# Fitting a minibinder to interferon beta

Human interferon beta is an antiviral cytokine. The site considered here is a mostly helical surface, where exposed aromatic side chains lie among positively charged arginines.

Target sequence: MSYNLLGFLQRSSNFQCQKLLWQLNGRLEYCLKDRMNFDIPEEIKQLQQFQKEDAALTIYEMLQNIFAIFRQDSSSTGWNETIVENLLANVYHQINHLKTVLEEKLEKEDFTRGKLMSSLHLKRYYGRILHYLKAKEYSHCAWTIVRVEILRNFYFINRLTGYLRN

Starting minibinder, 88 residues: MSKEENLKKALKQVAKIQKAMDNGASLEKLIEMLMELPRILGIKSAEEPIEEMRKELKEDSKDAIANVRGNIVEVLFKWLEKDEENKQ

The two are predicted to dock like this:
């Protein structure tokens, strides 16, 4: 699979995932007391020096963590389980597409070694989100805050996806 | 106007933008509606990224819609960061 085809599939998935996340809803105005700055890594906000391989690796790691987050208990929200399942299915399919391309295009050392510092920063960032959910006992308001954070993630994922296409 | 009242007004504007996107409103209309968010929330620094988006985007593409959605989120985050600082 080429990077151009991967980029097209990822853009379509980003659009669908954002739509699904917006459909989940939440009353943010009633949850402000639970707001938290999760401190998304600066290198994600500064999207100016990404090669295709770096963008693909970054999206891959971000989607793996988003998948892990939305597998947590969200029953307190009253969210439509079908929408959550569709979100997880979309993310899972894109994780597999990215994994296949990265395993084909990169030597094993480049796949595991490249961007280790950015990977550490991402692991810590998503760790803060998972810890927050657990500390808030997976409450409705905690999920409302996290949903907005993950919508922000997809904004940056969509910009990273642009580097996959020339 | 209280910060909760401003946020409620901003969230109503977000719902209007979402409905307009679902109904196929033009990119120019969506950007016009999007510019109201920083004004409602009193965060002038959030206007510039929206104007830069307008200059760079082609109308009615998937990229344009994704950028409108993304800018909604960035305006809300800039407001939440400002509000968090004020609580300390």
């Amino acid at each position: 699979m080429s990077y151009n085809l991967l980029g097209f599939l990822q853009r379509s998935s980003n659009f669908q995932c954002q739509k699904l996340l917006w459909q989940l809803n939440g009353r943010l105005e009633y949850c402000l007391k639970d707001r938290m700055n999760f401190d998304i890594p600066e290198e994600i906000k500064q999207l100016q020096q990404f090669q295709k391989e770096d963008a693909a690796l970054t999206i891959y790691e971000m989607l793996q963590n988003i998948f892990a987050i939305f597998r947590q208990d969200s029953s307190s929200t009253g969210w439509n389980e079908t929408i959550v399942e569709n979100l997880l299915a979309n993310v899972y399919h894109q994780i597999n597409h990215l994994k296949t391309v990265l395993e084909e295009k990169l030597e094993k050392e480049d796949f595991t070694r490249g961007k280790l510092m950015s990977s550490l920063h991402l692991k810590r960032y998503y760790g803060r989100i998972l810890h927050y959910l657990k500390a808030k006992e997976y409450s409705h308001c905690a999920w409302t805050i996290v949903r907005v954070e993950i919508l922000r993630n997809f904004y940056f994922i969509n910009r990273l996806t642009g580097y996959l296409r020339n | 106007m209280s910060k909760e009242e401003n946020l409620k007004k901003a969230l109503k504007q977000v719902a209007k933008i979402q409905k307009a996107m679902d109904n196929g409103a033009s990119l120019e209309k969506l950007i016009e509606m999007l510019m109201e968010l920083p004004r409602i929330l009193g965060i002038k620094s959030a206007e510039e990224p929206i104007e830069e988006m307008r200059k760079e985007l082609k109308e009615d593409s998937k990229d344009a819609i994704a950028n409108v959605r993304g800018n909604i989120v960035e305006v809300l985050f800039k407001w939440l960061e400002k509000d968090e600082e004020n609580k300390q």

The binder's helix 4 runs across target F15, W22, R152 and Y155, while its helix 1 meets target W22, E29, Y30 and L32. Every substitution below is in the binder, and the partners it contacts belong to the target. All structures and changes in binding are computed, not measured.

## Step 1: L80W

Q: Binder L80, on helix 4, only grazes target L32 and R35. Is L80W predicted to bind better?

A: Yes, and it becomes the current lead. W80 rests against target R35 and I145, suggesting that its larger ring reaches surface that leucine cannot.

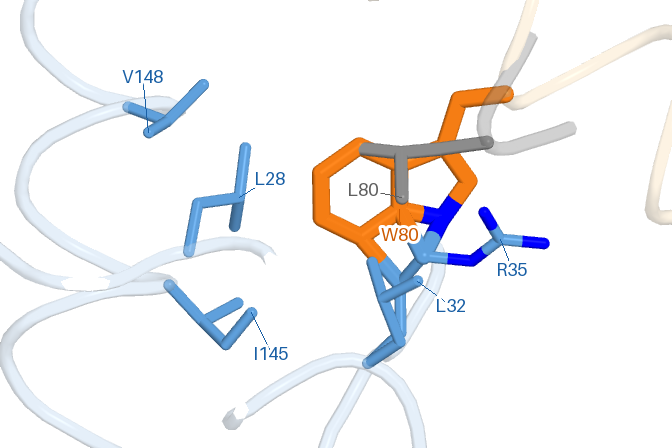
L80W, with the old side chain gray, the new one orange, and target residues including R35 and I145 blue. In every panel, a dashed line is a polar contact in that particular model; the text goes by what most predictions agree on, which may be fewer bonds.

## Step 2: R69V

Q: Binder R69, on helix 4, lies against target K19 and W22. Which way does predicted binding move with R69V?

A: Downward, and the binder can no longer be placed reliably. Valine is probably too short to replace those contacts.

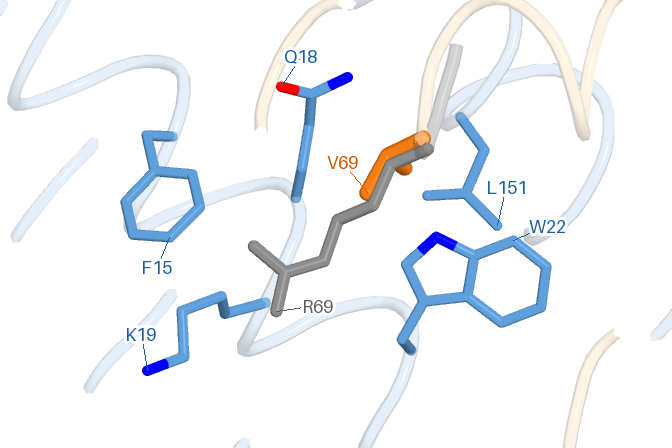
R69V near target K19 and W22.

## Step 3: L11K/K62Y/F77L

Q: Binder L11, on helix 1, touches target E29. On helix 4, K62 touches F15, and F77 covers V148, E149 and R152. Would predicted binding stay the same with L11K/K62Y/F77L?

A: No, it would fall sharply. With no dependable model of the complex, no single substitution can be blamed.

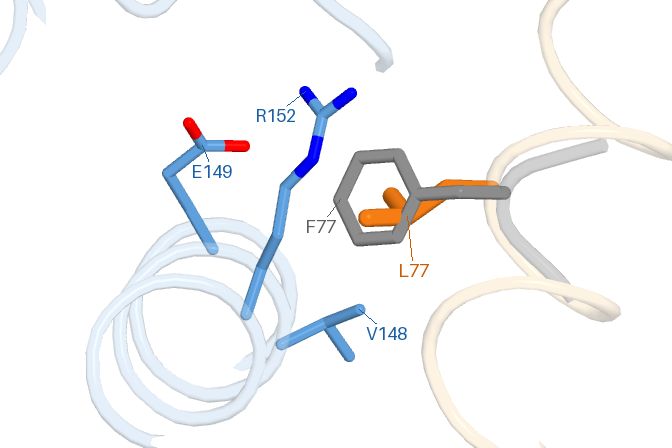
F77L near target V148, E149 and R152.

## Step 4: K62N

Q: Binder K62 leans on target F15. Is K62N expected to make a better binder?

A: Yes, and it is kept. N62 still meets F15, and binder W80 gains target V148. Removing a positive charge near target R11 may help.

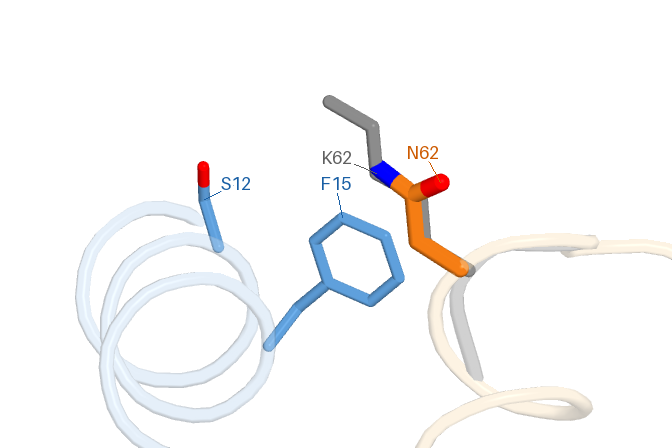
K62N beside target S12 and F15.

## Step 5: F77E/W79Y

Q: Binder F77 covers target V148, E149 and R152, while nearby W79 brushes L32. Where does F77E/W79Y take predicted binding?

A: Far downward, leaving the binder's placement uncertain. Glutamate may sit poorly beside nonpolar V148 and acidic E149, though W79Y could also contribute.

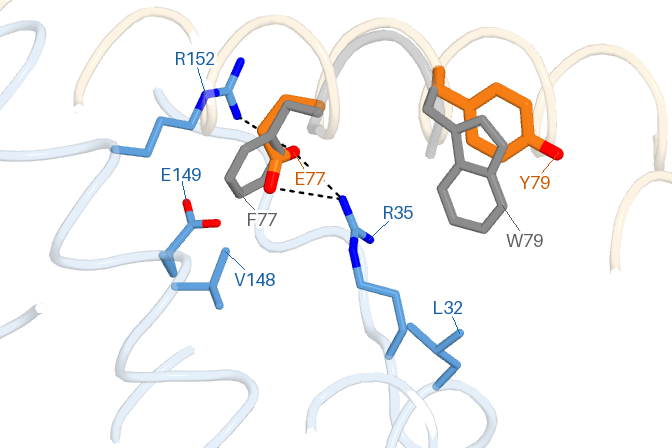
F77E/W79Y with target L32, V148, E149 and R152.

## Step 6: N62M/N71K/F77H

Q: Along helix 4, N62 touches target F15, N71 grazes Y155, and F77 covers V148, E149 and R152. Would N62M/N71K/F77H leave predicted binding unchanged?

A: No, it would probably decrease. M62 adds target R11 and S12, K71 stays peripheral, and H77 hydrogen-bonds to R152 but leaves V148 and E149. Binder W80 also loses target L28 and L32, so reduced nonpolar contact may outweigh the gains.

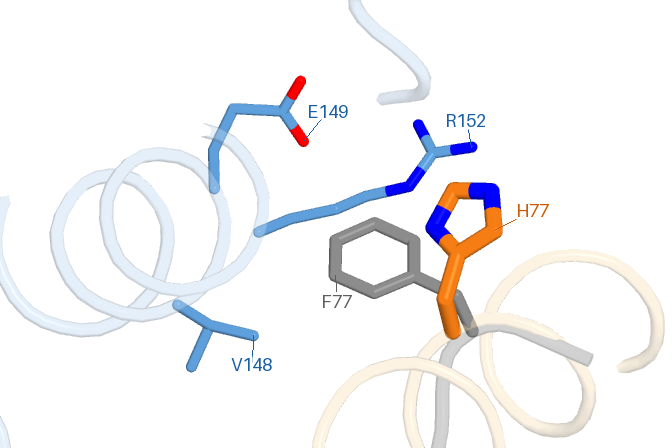
F77H facing target V148, E149 and R152.

## Step 7: Q18K/N62K/F77H

Q: Binder Q18, on helix 1, skims target W22, while N62 meets F15 and F77 covers the R152 patch. Is Q18K/N62K/F77H predicted to be better?

A: No, worse. K18 hydrogen-bonds to the W22 backbone but approaches target R147, a like charge, and H77 again bonds to R152. That repulsion and the reversal of step 4 are both plausible costs.

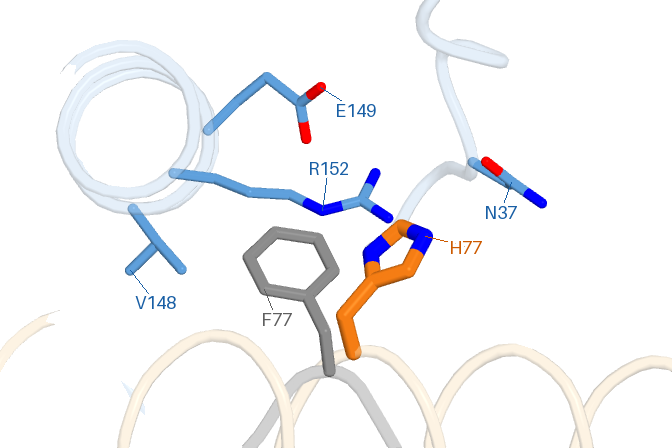
F77H among target N37, V148, E149 and R152.

## Step 8: A15D/N67E

Q: Binder A15, on helix 1, has no lasting target contact, and N67, on helix 4, hydrogen-bonds to N158. Which way does A15D/N67E move modelled binding?

A: Upward, so both join the current lead. D15 finds no steady partner and E67 only skims target Y155 and N158, so contacts do not explain the gain. Extra negative charge may suit this arginine-rich surface.

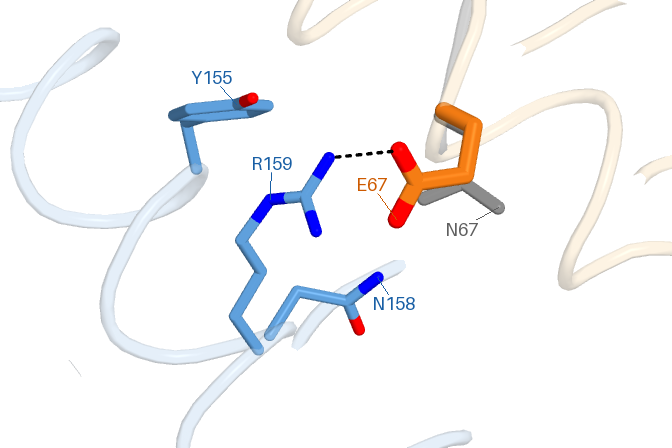
N67E near target Y155, N158 and R159.

## Step 9: D63E/V73Y

Q: On helix 4, D63 forms a salt bridge with target R11, and V73 nestles against W22, L151 and R152. Would predicted binding hold steady with D63E/V73Y?

A: No, it would drop steeply, although E63 bridges to both target R11 and R165. Y73 retains W22 and L151 but loses R152, and binder N62 loses target F15. Tyrosine may be too bulky here.

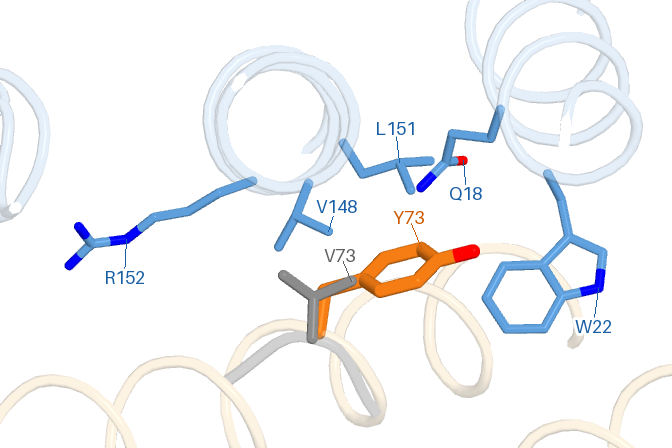
V73Y with target W22, L151 and R152.

## Step 10: E67D/R69W/F77H

Q: Binder E67 skims target Y155 and N158, R69 meets K19 and W22, and F77 covers the R152 patch. Is E67D/R69W/F77H predicted to beat the current lead?

A: No, it is comparable and is not kept. W69 spreads over target F15, Q18, K19 and W22, H77 bonds to R152, and D67 has no steady partner. Losing binder E74's salt bridge to R152 may offset the gains.

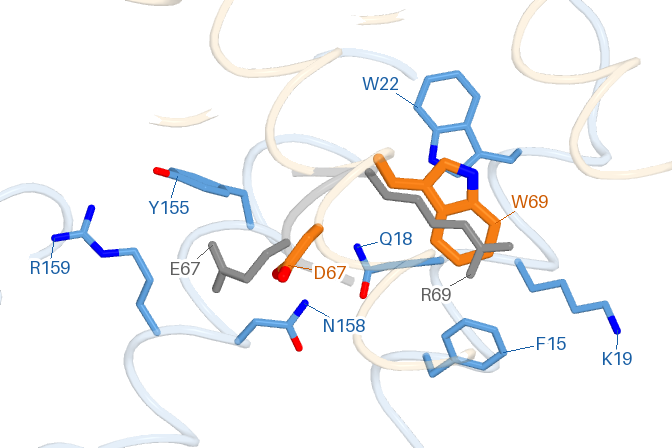
E67D/R69W with target F15, K19, W22 and Y155.

## Step 11: L11A/M21I/V73I

Q: On helix 1, L11 touches target E29 and M21 has no steady partner. Binder V73 meets target W22, L151 and R152. How does predicted binding shift with L11A/M21I/V73I?

A: Upward, and all three carry forward. A11 hardly reaches E29, I21 remains unengaged, and I73 keeps valine's partners. Isoleucine's extra carbon may fill the space more snugly, though its effect is not isolated.

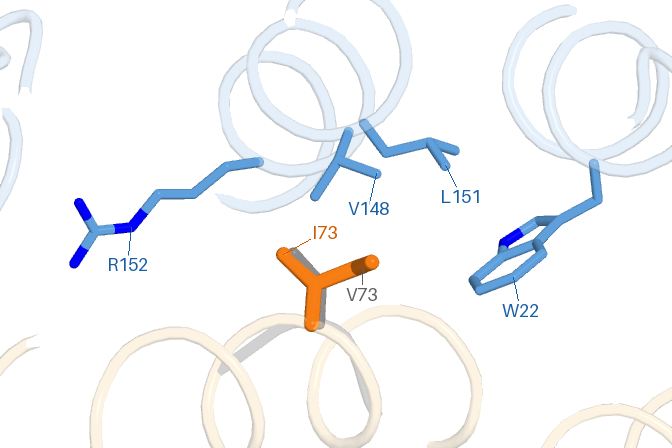
V73I against target W22, V148, L151 and R152.

## Step 12: R69Y/E74W/W80Y

Q: On helix 4, R69 meets target K19 and W22, E74 pairs with R152 and touches Y155, and W80 rests on R35. Would R69Y/E74W/W80Y preserve predicted binding?

A: No, it would decrease greatly, despite Y80 hydrogen-bonding to the backbone of target R35, M36 and N37. Y69 retains only W22, and W74 only Y155. Lost contacts or awkward bulk could be responsible.

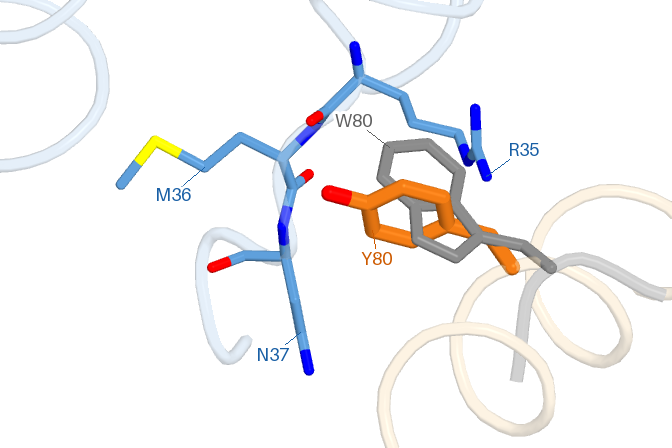
W80Y beside target R35, M36 and N37.

## Step 13: D22Q/A66F/F77H

Q: Binder D22, on helix 1, has no steady partner. On helix 4, A66 grazes target Q18 and N158, and F77 covers the R152 patch. Is D22Q/A66F/F77H predicted to bind better?

A: Yes, and all three are kept. F66 reaches target N14, F15, Q18, Y155 and N158, with a backbone hydrogen bond to Q18. H77 bonds to R152, and Q22 stays unengaged. The ring at 66 plausibly fills space that alanine left open, but no variant tests it alone.

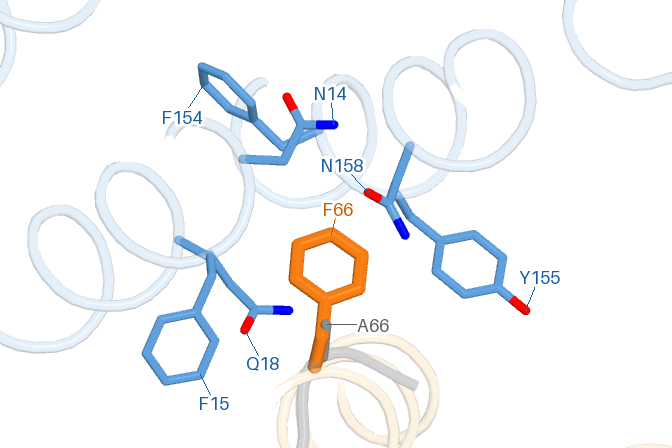
A66F among target N14, F15, Q18, Y155 and N158.

## Step 14: K3F/E74L/W80H

Q: Binder K3, on helix 1, lacks a steady contact, E74 meets target R152 and Y155, and W80 covers R35, M36 and I145. Where does predicted binding go with K3F/E74L/W80H?

A: It stays about flat, so the current lead stands. L74 loses the R152 salt bridge and H80 keeps only R35. New helix 1 contacts, including F3 against target R35, may compensate.

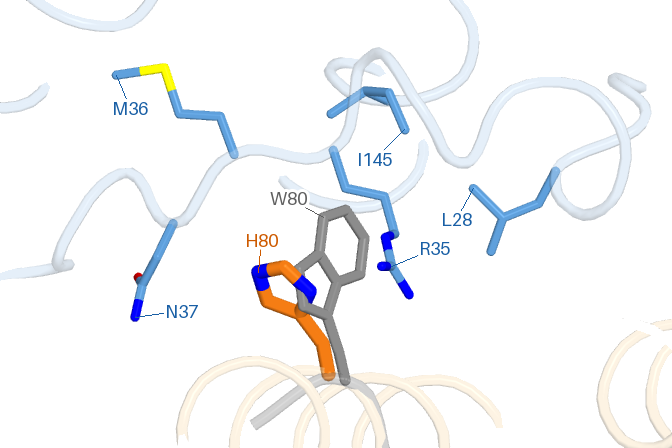
W80H near target R35, M36 and I145.

## What this target wants

The best design carries L11A/A15D/M21I/D22Q/K62N/A66F/N67E/V73I/F77H/L80W and is predicted to bind far better than the start.

Final sequence: MSKEENLKKAAKQVDKIQKAIQNGASLEKLIEMLMELPRILGIKSAEEPIEEMRKELKEDSNDAIFEVRGNIIEVLHKWWEKDEENKQ

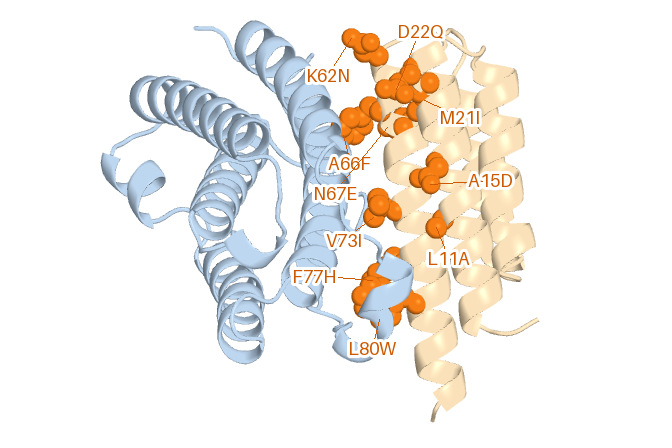
The final complex, with the target pale blue, the binder pale orange and the substituted side chains as orange spheres.

Helix 4 carries most of the interface. Most directly, the predictions favor tryptophan over leucine at binder position 80, asparagine over lysine at 62, and long arginine over short valine at 69.

In combination with other substitutions, they favor an aromatic ring at 66, between target F15 and Y155, a medium-sized aliphatic side chain at 73 against target W22, and acids at 15 and 67. Position 77 accommodates phenylalanine or histidine beside target R152. Binder acids pair with target arginines: D63 with R11, E74 with R152, and D83 and E84 with R35.

On the weaker evidence of grouped substitutions, the predictions discourage tyrosine at 73, leucine or glutamate at 77, lysine at binder position 18, and the combination R69Y/E74W/W80Y.